Engineer: The target is invasion associated locus B protein, IalB, and the site is a patch of strands with their neighboring loops. The binder is a 66-residue minibinder.

Target sequence: MPVLKNTIAPLALMISLVMPAFAQNAQEDDGSYTLQNAPVKREIALMCRFESECFEAESCAETTFSFDLKGRAGGLTATDMAVEVAMVSEIGDATLIGVRSGSAMSLSGGAFDARHLLTIAEGGAARYTLHYADGPMAISYLGACE

Starting binder: NDEEVKDAIRQAAKRAERAAEKLETNPGMYAIFKGEYISSVYKVQRLWKELLARGFTEEEILPLIQ

The predicted pose of the binder on its target:
Amino acid sequence: MPVLKNTIAPLALMISLVMPAFAQNAQEDDGSYTLQNAPVKREIALMCRFESECFEAESCAETTFSFDLKGRAGGLTATDMAVEVAMVSEIGDATLIGVRSGSAMSLSGGAFDARHLLTIAEGGAARYTLHYADGPMAISYLGACE
Amino acid sequence: NDEEVKDAIRQAAKRAERAAEKLETNPGMYAIFKGEYISSVYKVQRLWKELLARGFTEEEILPLIQ
């Protein structure tokens, strides 16, 4: 049986000094801000259809893969908003989060097993990439969301 | 715990089976279902090894993936 010396020194966290209390208004809520509480809100409802799929290094091919995005965006202005959506597809559901800048969006999410990256340009052109941990392997898509 | 690992291998096996069916019936979505299949098969293999390491026998593991 091989003997391995494996020493992992955990990085000790320094105790953070509490910042001086500049006591503002004592009107703090106990909750966190959500997209529901943002001054500017938008509903997100898009259908993404892809025309091209590329499995790893294989030649790309036509596809009929599609999914829905449903959720919401919120922020201080209409030009920069946080986004949270459900991605609903034949392979299941995933929550994607990210940002909307103007009409463009950059979203990511998923769990350990599968990570999703979705970018949507102004005008709706989209690129979607899926990374599987077990493999590992990646699948890429080009298409559009509307 | 052990029950979580057993549930995980069951679900990975079911996902592999569904992906295989979809590959046969849905050639227009080849890459996505191929990915689901291969990933799920590797996950079954990884969790099988994990269950063996926890002291389960192959006779105890096999029913979980059928």

What does the site look like?

Analyst: The target's strands offer the hydrophobic side chains of Phe55, Tyr132, Met137, Ile139 and Tyr141. Its loops add Phe65 and Ile91, along with the acidic Glu58, Glu90, Asp113 and Asp134. The binder meets them mainly through its second helix and the loop before it. All structures and binding effects here are computed predictions, not measurements.

Engineer: Each mutant is made from the current lead, initially the starting binder. Take alanine 31 to leucine with glutamate 36 to methionine. Gain, loss or neutral for binding?

Analyst: A predicted loss. Both sit in the second helix. Leu31 keeps alanine's contacts with the target's Glu53 and Phe55 and adds Cys54, while Met36 still touches target Ile91. But the binder moves, and its Lys34 loses both target Phe55 and a salt bridge to Glu58. Neither substitution can be blamed alone.

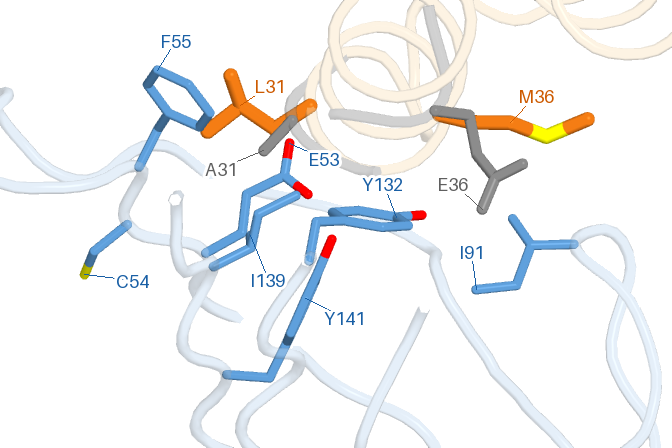
Alanine 31 to leucine and glutamate 36 to methionine near target Glu53, Phe55 and Ile91, with old side chains gray, new ones orange and target residues blue. Here and below, any dashes link polar atoms that lie close in one sampled model; the text counts only contacts that most of the models share.

Engineer: Is serine 39 to tryptophan with tyrosine 42 to asparagine an upgrade or a downgrade?

Analyst: A downgrade, as modelled. In the second helix, Trp39 extends beyond serine's partner, target Tyr132, to Asp113 and Asp134. Asn42 lets go of target Gly135 and hydrogen bonds to the Asp134 backbone. The binder repositions, possibly to accommodate the tryptophan, though this pair cannot separate the effects.

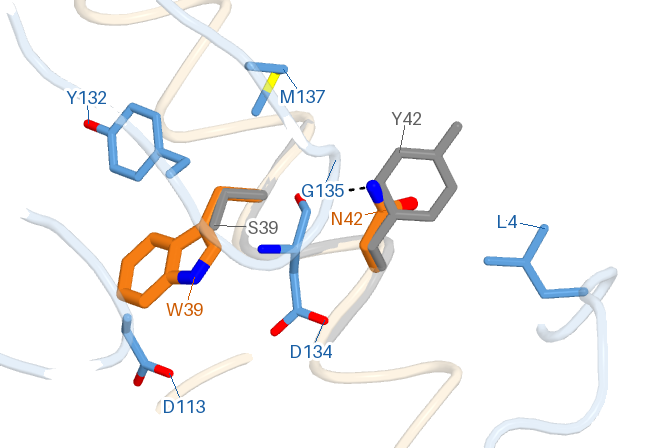
Serine 39 to tryptophan and tyrosine 42 to asparagine near target Asp113, Tyr132 and Asp134, with the old binder laid onto the new pose.

Engineer: What is the effect of lysine 34 to leucine with glycine 35 to tyrosine?

Analyst: Negative, and strongly so in the prediction. In the current lead, Lys34 lies against target Phe55 and pairs with Glu58, while Gly35 grazes the hydrophobic strands. The mutant cannot be placed reliably, so its contacts are unknown. Losing the charge or forcing a ring into a tight space could each be responsible.

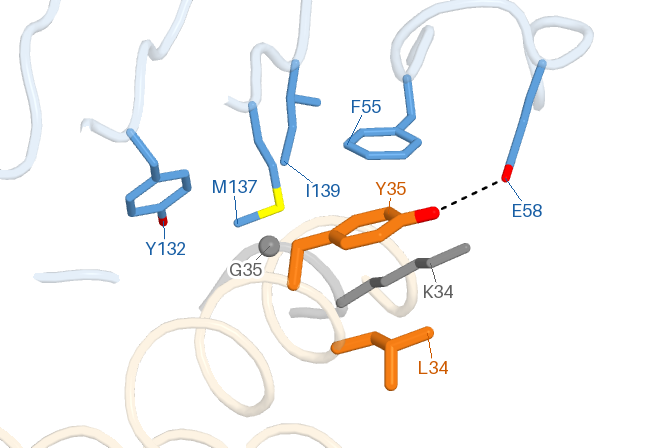
Lysine 34 to leucine and glycine 35 to tyrosine, with target Phe55, Glu58, Tyr132 and Met137.

Engineer: How would you label isoleucine 38 to leucine: gain, loss or neutral?

Analyst: A predicted gain, and this mutant becomes the current lead. Midway along the second helix, isoleucine touches target Met137, whereas leucine also reaches Phe55. The binder resettles, bringing its Tyr42 against target Met137. Leucine branches farther from the backbone, a shape that probably fits this hydrophobic patch better.

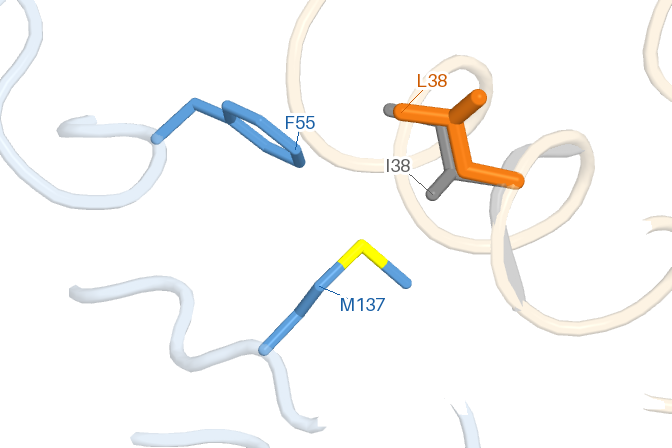
Isoleucine 38 to leucine beside target Phe55 and Met137, with the old binder laid onto the new pose.

Engineer: Arginine 46 to asparagine: upgrade or downgrade?

Analyst: A computed downgrade. Arg46, farther along that helix, forms a salt bridge with target Asp134, which the short, neutral asparagine hardly reaches. The binder's Lys43 picks up a bridge to Asp134 but loses its packing against target Asp113, apparently an inadequate exchange.

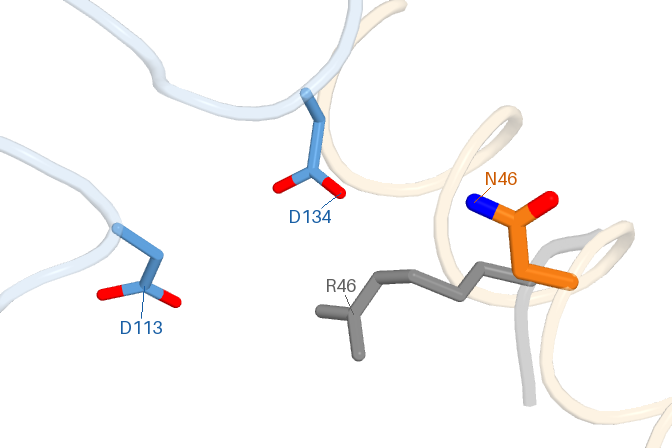
Arginine 46 to asparagine, with target Asp113 and Asp134.

Engineer: What does glycine 35 to glutamate do to binding?

Analyst: The predicted effect is strongly negative. Gly35 faces the target's Phe55, Tyr132, Met137 and Ile139, only brushing them. With glutamate there, no dependable binding arrangement emerges. The likely problem is both bulk and charge, since burying a carboxylate among hydrophobic groups strips away its water with little in return.

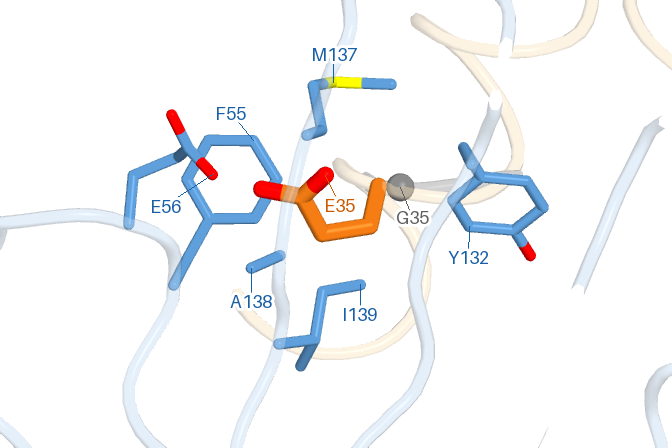
Glycine 35 to glutamate, laid onto the earlier design's pose, near target Phe55, Tyr132, Met137 and Ile139.

Engineer: Is lysine 43 to asparagine a gain, a loss or neutral?

Analyst: A loss, by prediction. Lys43, in the second helix, lies along the target's Asp113 and Asp134 and forms a salt bridge with Asp113. Asparagine only skims Asp134. These acidic loops seem to prefer a long, positively charged partner.

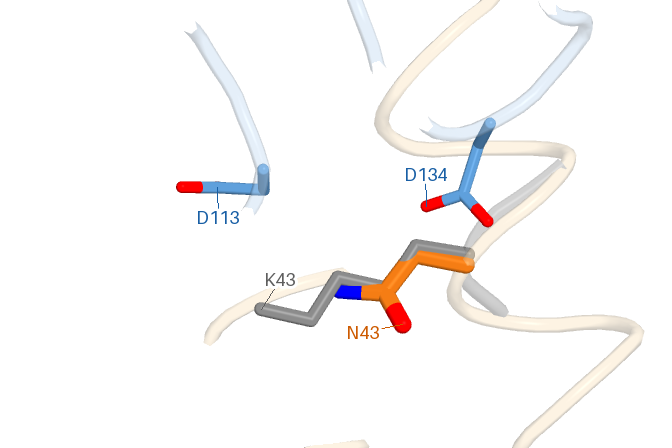
Lysine 43 to asparagine, with target Asp113 and Asp134.

Engineer: And tyrosine 42 to asparagine by itself, upgrade or downgrade?

Analyst: Neither; a predicted sideways move, so tyrosine stays. Its ring rests on the target's Asp134, Gly135 and Met137. Asparagine keeps only Asp134 but hydrogen bonds to its backbone, which may compensate. This points to Trp39 as the trouble in the earlier pair, although that mutant had a different parent.

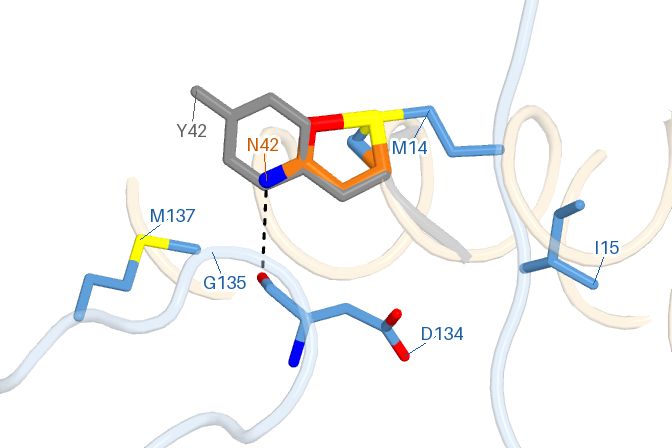
Tyrosine 42 to asparagine near target Asp134, Gly135 and Met137, with the old binder laid onto the new pose.

Engineer: What is the effect of leucine 38 to phenylalanine with arginine 46 to tyrosine?

Analyst: Strongly negative, as computed. Phe38 keeps target Met137 but loses Phe55, and Tyr46 offers no lasting contact in place of the bridge to target Asp134. As the binder moves, its Phe33 also leaves the target's Glu90 and Ile91. The damage is widespread, and I cannot divide it between the substitutions.

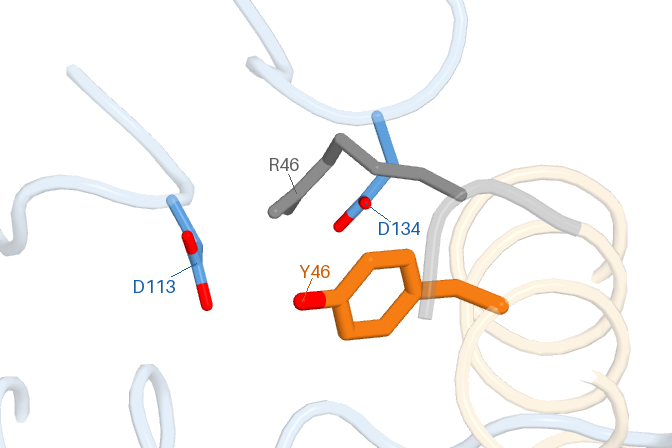
Arginine 46 to tyrosine, with target Asp113 and Asp134.

Engineer: Gain, loss or neutral for alanine 31 to aspartate?

Analyst: A large predicted loss. Ala31, at the start of the second helix, nestles against the target's Glu53 and Phe55, and its backbone hydrogen bonds to Glu53. The mutant's placement is too uncertain to read contacts from. Plausibly, aspartate crowds this spot and is repelled by that glutamate.

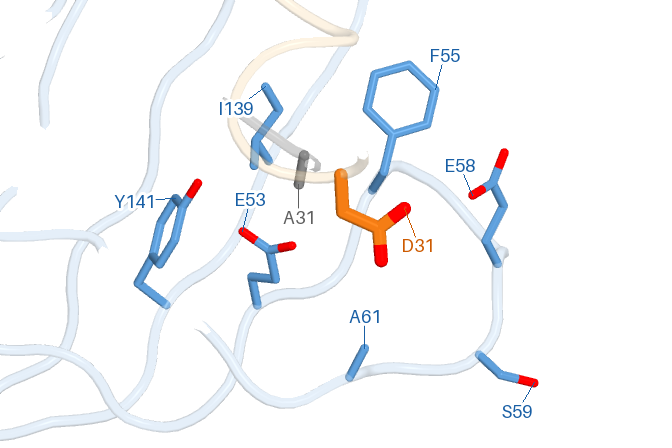
Alanine 31 to aspartate, laid onto the earlier design's pose, near target Glu53, Phe55 and Glu58.

Engineer: Does alanine 16 to threonine upgrade or downgrade binding?

Analyst: Neither; predicted binding is about the same, and alanine stays. Position 16 is in the first helix, where neither side chain holds a contact with the target. The binder moves, with no evident benefit or cost.

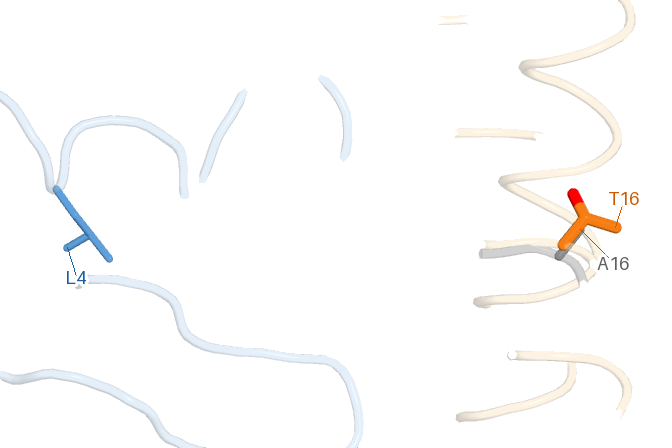
Alanine 16 to threonine, with target Leu4.

Engineer: Arginine 46 to glutamate?

Analyst: Negative, as modelled. The salt bridge to target Asp134 gives way to like charges sitting close together. The binder's Lys43 switches its own bridge from target Asp113 to Asp134. Together with the asparagine mutant, this suggests that position 46 benefits from a positive charge.

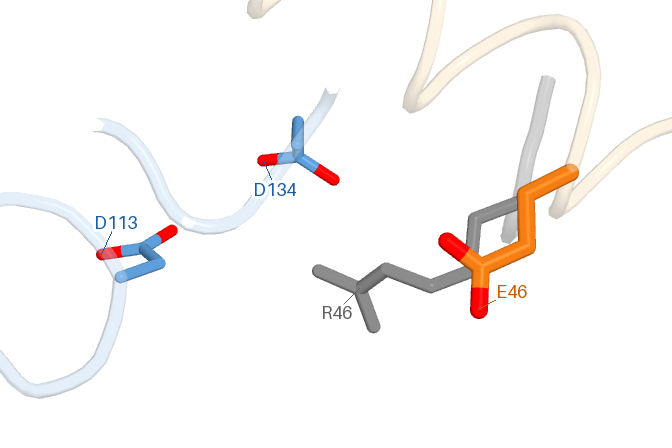
Arginine 46 to glutamate, with target Asp113 and Asp134.

Engineer: Which label fits isoleucine 32 to tyrosine?

Analyst: Neutral in the prediction, so isoleucine stays. Early in the second helix, both residues touch the target's Phe65 and Ile91 and make a backbone hydrogen bond to Tyr141. Tyrosine trades packing against target Tyr141 for Leu130. Nearby, the binder's Met29 moves from target Glu90 to Ile91, while binder Phe33 leaves Glu90 and binder Glu36 leaves Ile91. The changes appear to cancel.

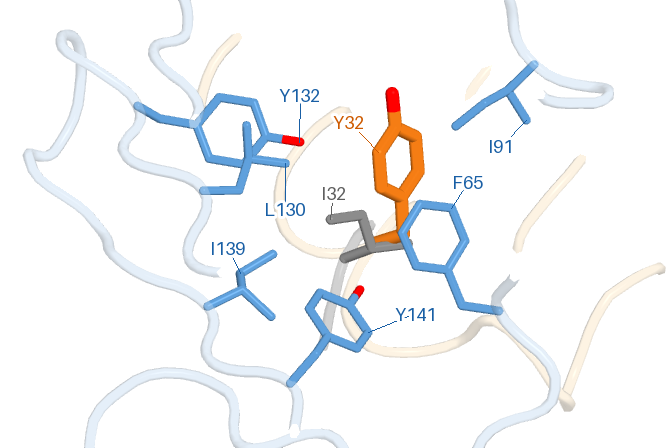
Isoleucine 32 to tyrosine among target Phe65, Ile91, Leu130 and Tyr141.

Engineer: Is lysine 14 to phenylalanine with tyrosine 42 to glutamine an upgrade or a downgrade?

Analyst: A sideways move, as computed, and neither is kept. Position 14, in the first helix, has no persistent target contact either way. Gln42 stays against target Asp134, gives up Met137 and hydrogen bonds to the Gly135 backbone. Again, an amide seems able to stand in for the ring.

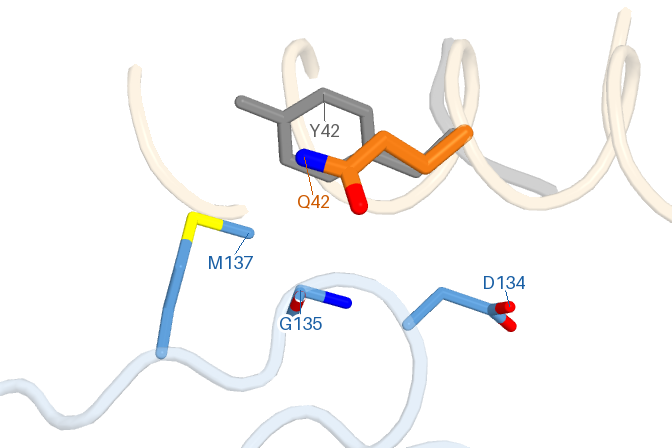
Tyrosine 42 to glutamine, with target Asp134, Gly135 and Met137.

Engineer: What is the effect of glycine 35 to isoleucine?

Analyst: Negative, by prediction. Isoleucine presses against the target's Phe55, Tyr132, Met137, Ala138 and Ile139, a surface glycine scarcely meets. The binder is displaced: its Ser39 gains a hydrogen bond to the backbone of target Asp134, but its Ile32 loses the bond to target Tyr141 and its Lys43 loses packing against target Asp113. Glycine probably lets the helix lie close, so added contact here need not mean a better fit.

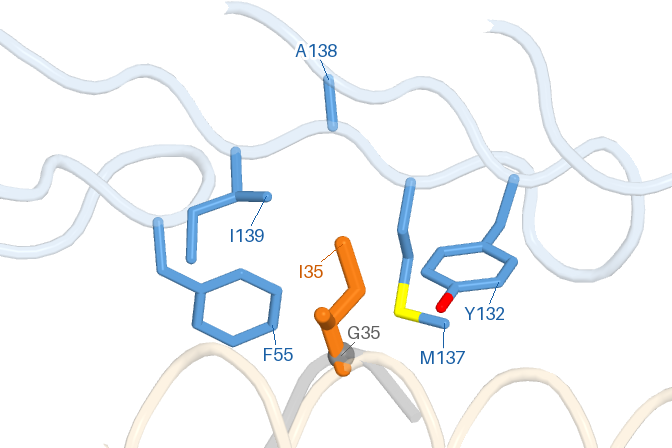
Glycine 35 to isoleucine, with target Phe55, Tyr132, Met137, Ala138 and Ile139.

Engineer: Glutamate 21 to phenylalanine with methionine 29 to asparagine: gain, loss or neutral?

Analyst: A predicted gain, and both enter the current lead. In the binder's loop, Met29 simply leans on the target's Phe65 and Glu90. Asn29 still touches Phe65 and adds hydrogen bonds to its backbone and to Glu90. The backbone of binder Glu36 also bonds to target Tyr132. Position 21, in the first helix, holds no target contact before or after, so the loop offers the more visible explanation, but neither substitution is tested alone.

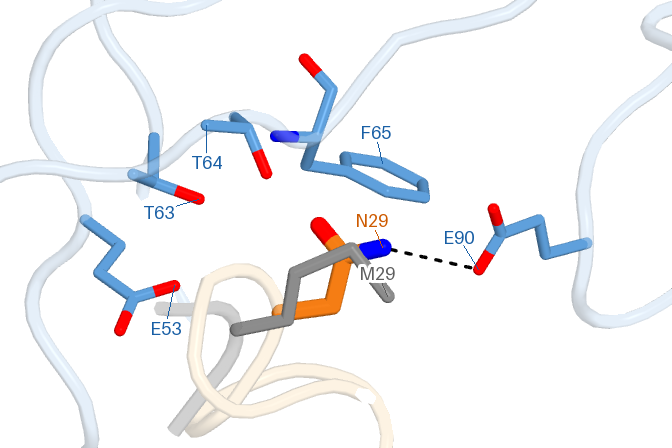
Methionine 29 to asparagine, with target Thr63, Thr64, Phe65 and Glu90.

Engineer: Upgrade or downgrade for isoleucine 32 to leucine?

Analyst: A modelled downgrade. Leucine keeps the target's Phe65 and Ile91 and the hydrogen bond to Tyr141, but no longer lies against that ring. Tyrosine loses the same packing without penalty, so the cause may lie with the neighbors. The binder's Phe33 and Glu36 both leave target Ile91, and Glu36 loses its bond to target Tyr132. A new bond from binder Asn29 to target Thr63 apparently does not make up for that.

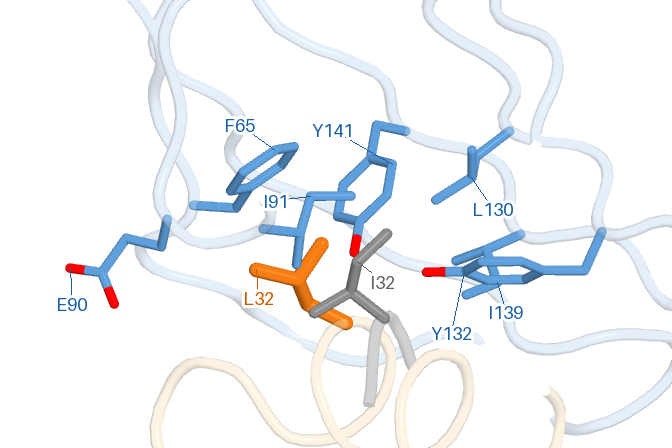
Isoleucine 32 to leucine among target Phe65, Ile91, Tyr132 and Tyr141.

Engineer: What about changing leucine 38 to isoleucine, as in the starting binder?

Analyst: Negative, in the prediction. Here isoleucine touches both target Phe55 and Met137, as leucine does, so reaching Phe55 cannot be the whole explanation. The binder's Lys22 gains a bridge to target Glu90, but its Tyr42 leaves target Met137, its Lys43 leaves target Asp134, and its Glu36 loses the bond to target Tyr132. Leucine seems to seat the whole helix better.

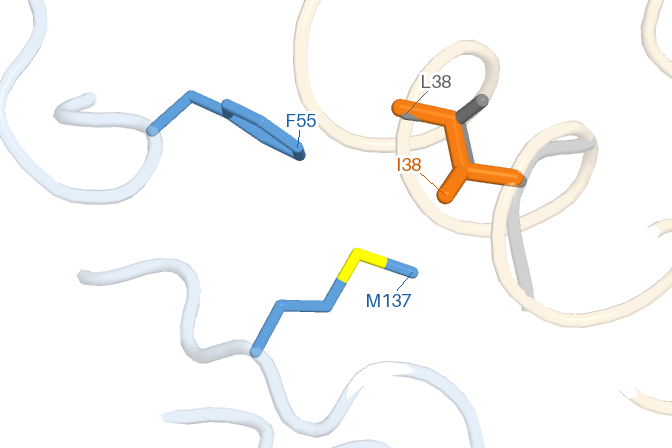
Leucine 38 to isoleucine beside target Phe55 and Met137.

Engineer: How do you label arginine 18 to tryptophan?

Analyst: A predicted gain, and it is carried forward. Arg18, in the first helix, has no stable partner on the target, whereas tryptophan lies against target Ile91. The binder's Lys22 forms a bridge to target Glu90 and its Ala31 reaches target Ile139, though its Ile32 loses packing against target Tyr141. The broad ring probably helps by covering a hydrophobic loop residue.

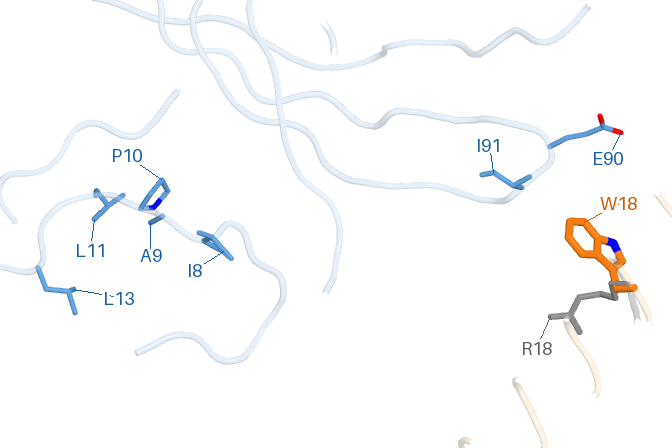
Arginine 18 to tryptophan, with target Glu90, Ile91, Pro10 and Leu11.

Engineer: Which design ranks highest overall?

Analyst: That last mutant, whose predicted binding is far better than the starting binder's, with a confidently modelled interface. It carries arginine 18 to tryptophan, glutamate 21 to phenylalanine, methionine 29 to asparagine and isoleucine 38 to leucine.

Final binder: NDEEVKDAIRQAAKRAEWAAFKLETNPGNYAIFKGEYLSSVYKVQRLWKELLARGFTEEEILPLIQ

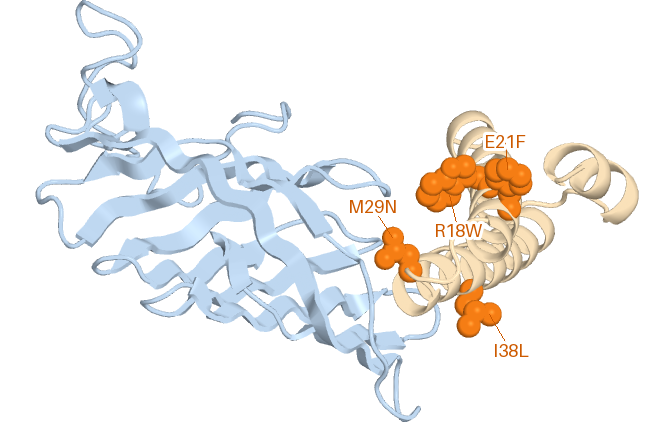
The whole final complex, with the target pale blue, the binder pale orange and side chains that differ from the start as orange spheres.

Engineer: What does this target want from a binder?

Analyst: The predictions favor a helix lying close against the target's hydrophobic strands, with small residues at binder positions 31 and 35, here alanine and glycine, and leucine at 38 over target Phe55 and Met137. Binder position 32 takes isoleucine or tyrosine against target Phe65 and Ile91, and tryptophan at 18 adds cover for Ile91. A hydrogen-bonding asparagine at 29 is favored, at least alongside Phe21. Toward the target's Asp113 and Asp134, the preference is for long, positive side chains, the binder's Lys43 and Arg46, while position 42 accepts tyrosine or an amide.

The predictions argue against bulk at binder position 35, acids at 31, 35 or 46, short neutral residues at 43 or 46, and treating leucine and isoleucine as interchangeable at 32 or 38. Leucine at 31, tryptophan at 39, phenylalanine at 38 and removal of Lys34 are also suspect, though each appears only in a pair.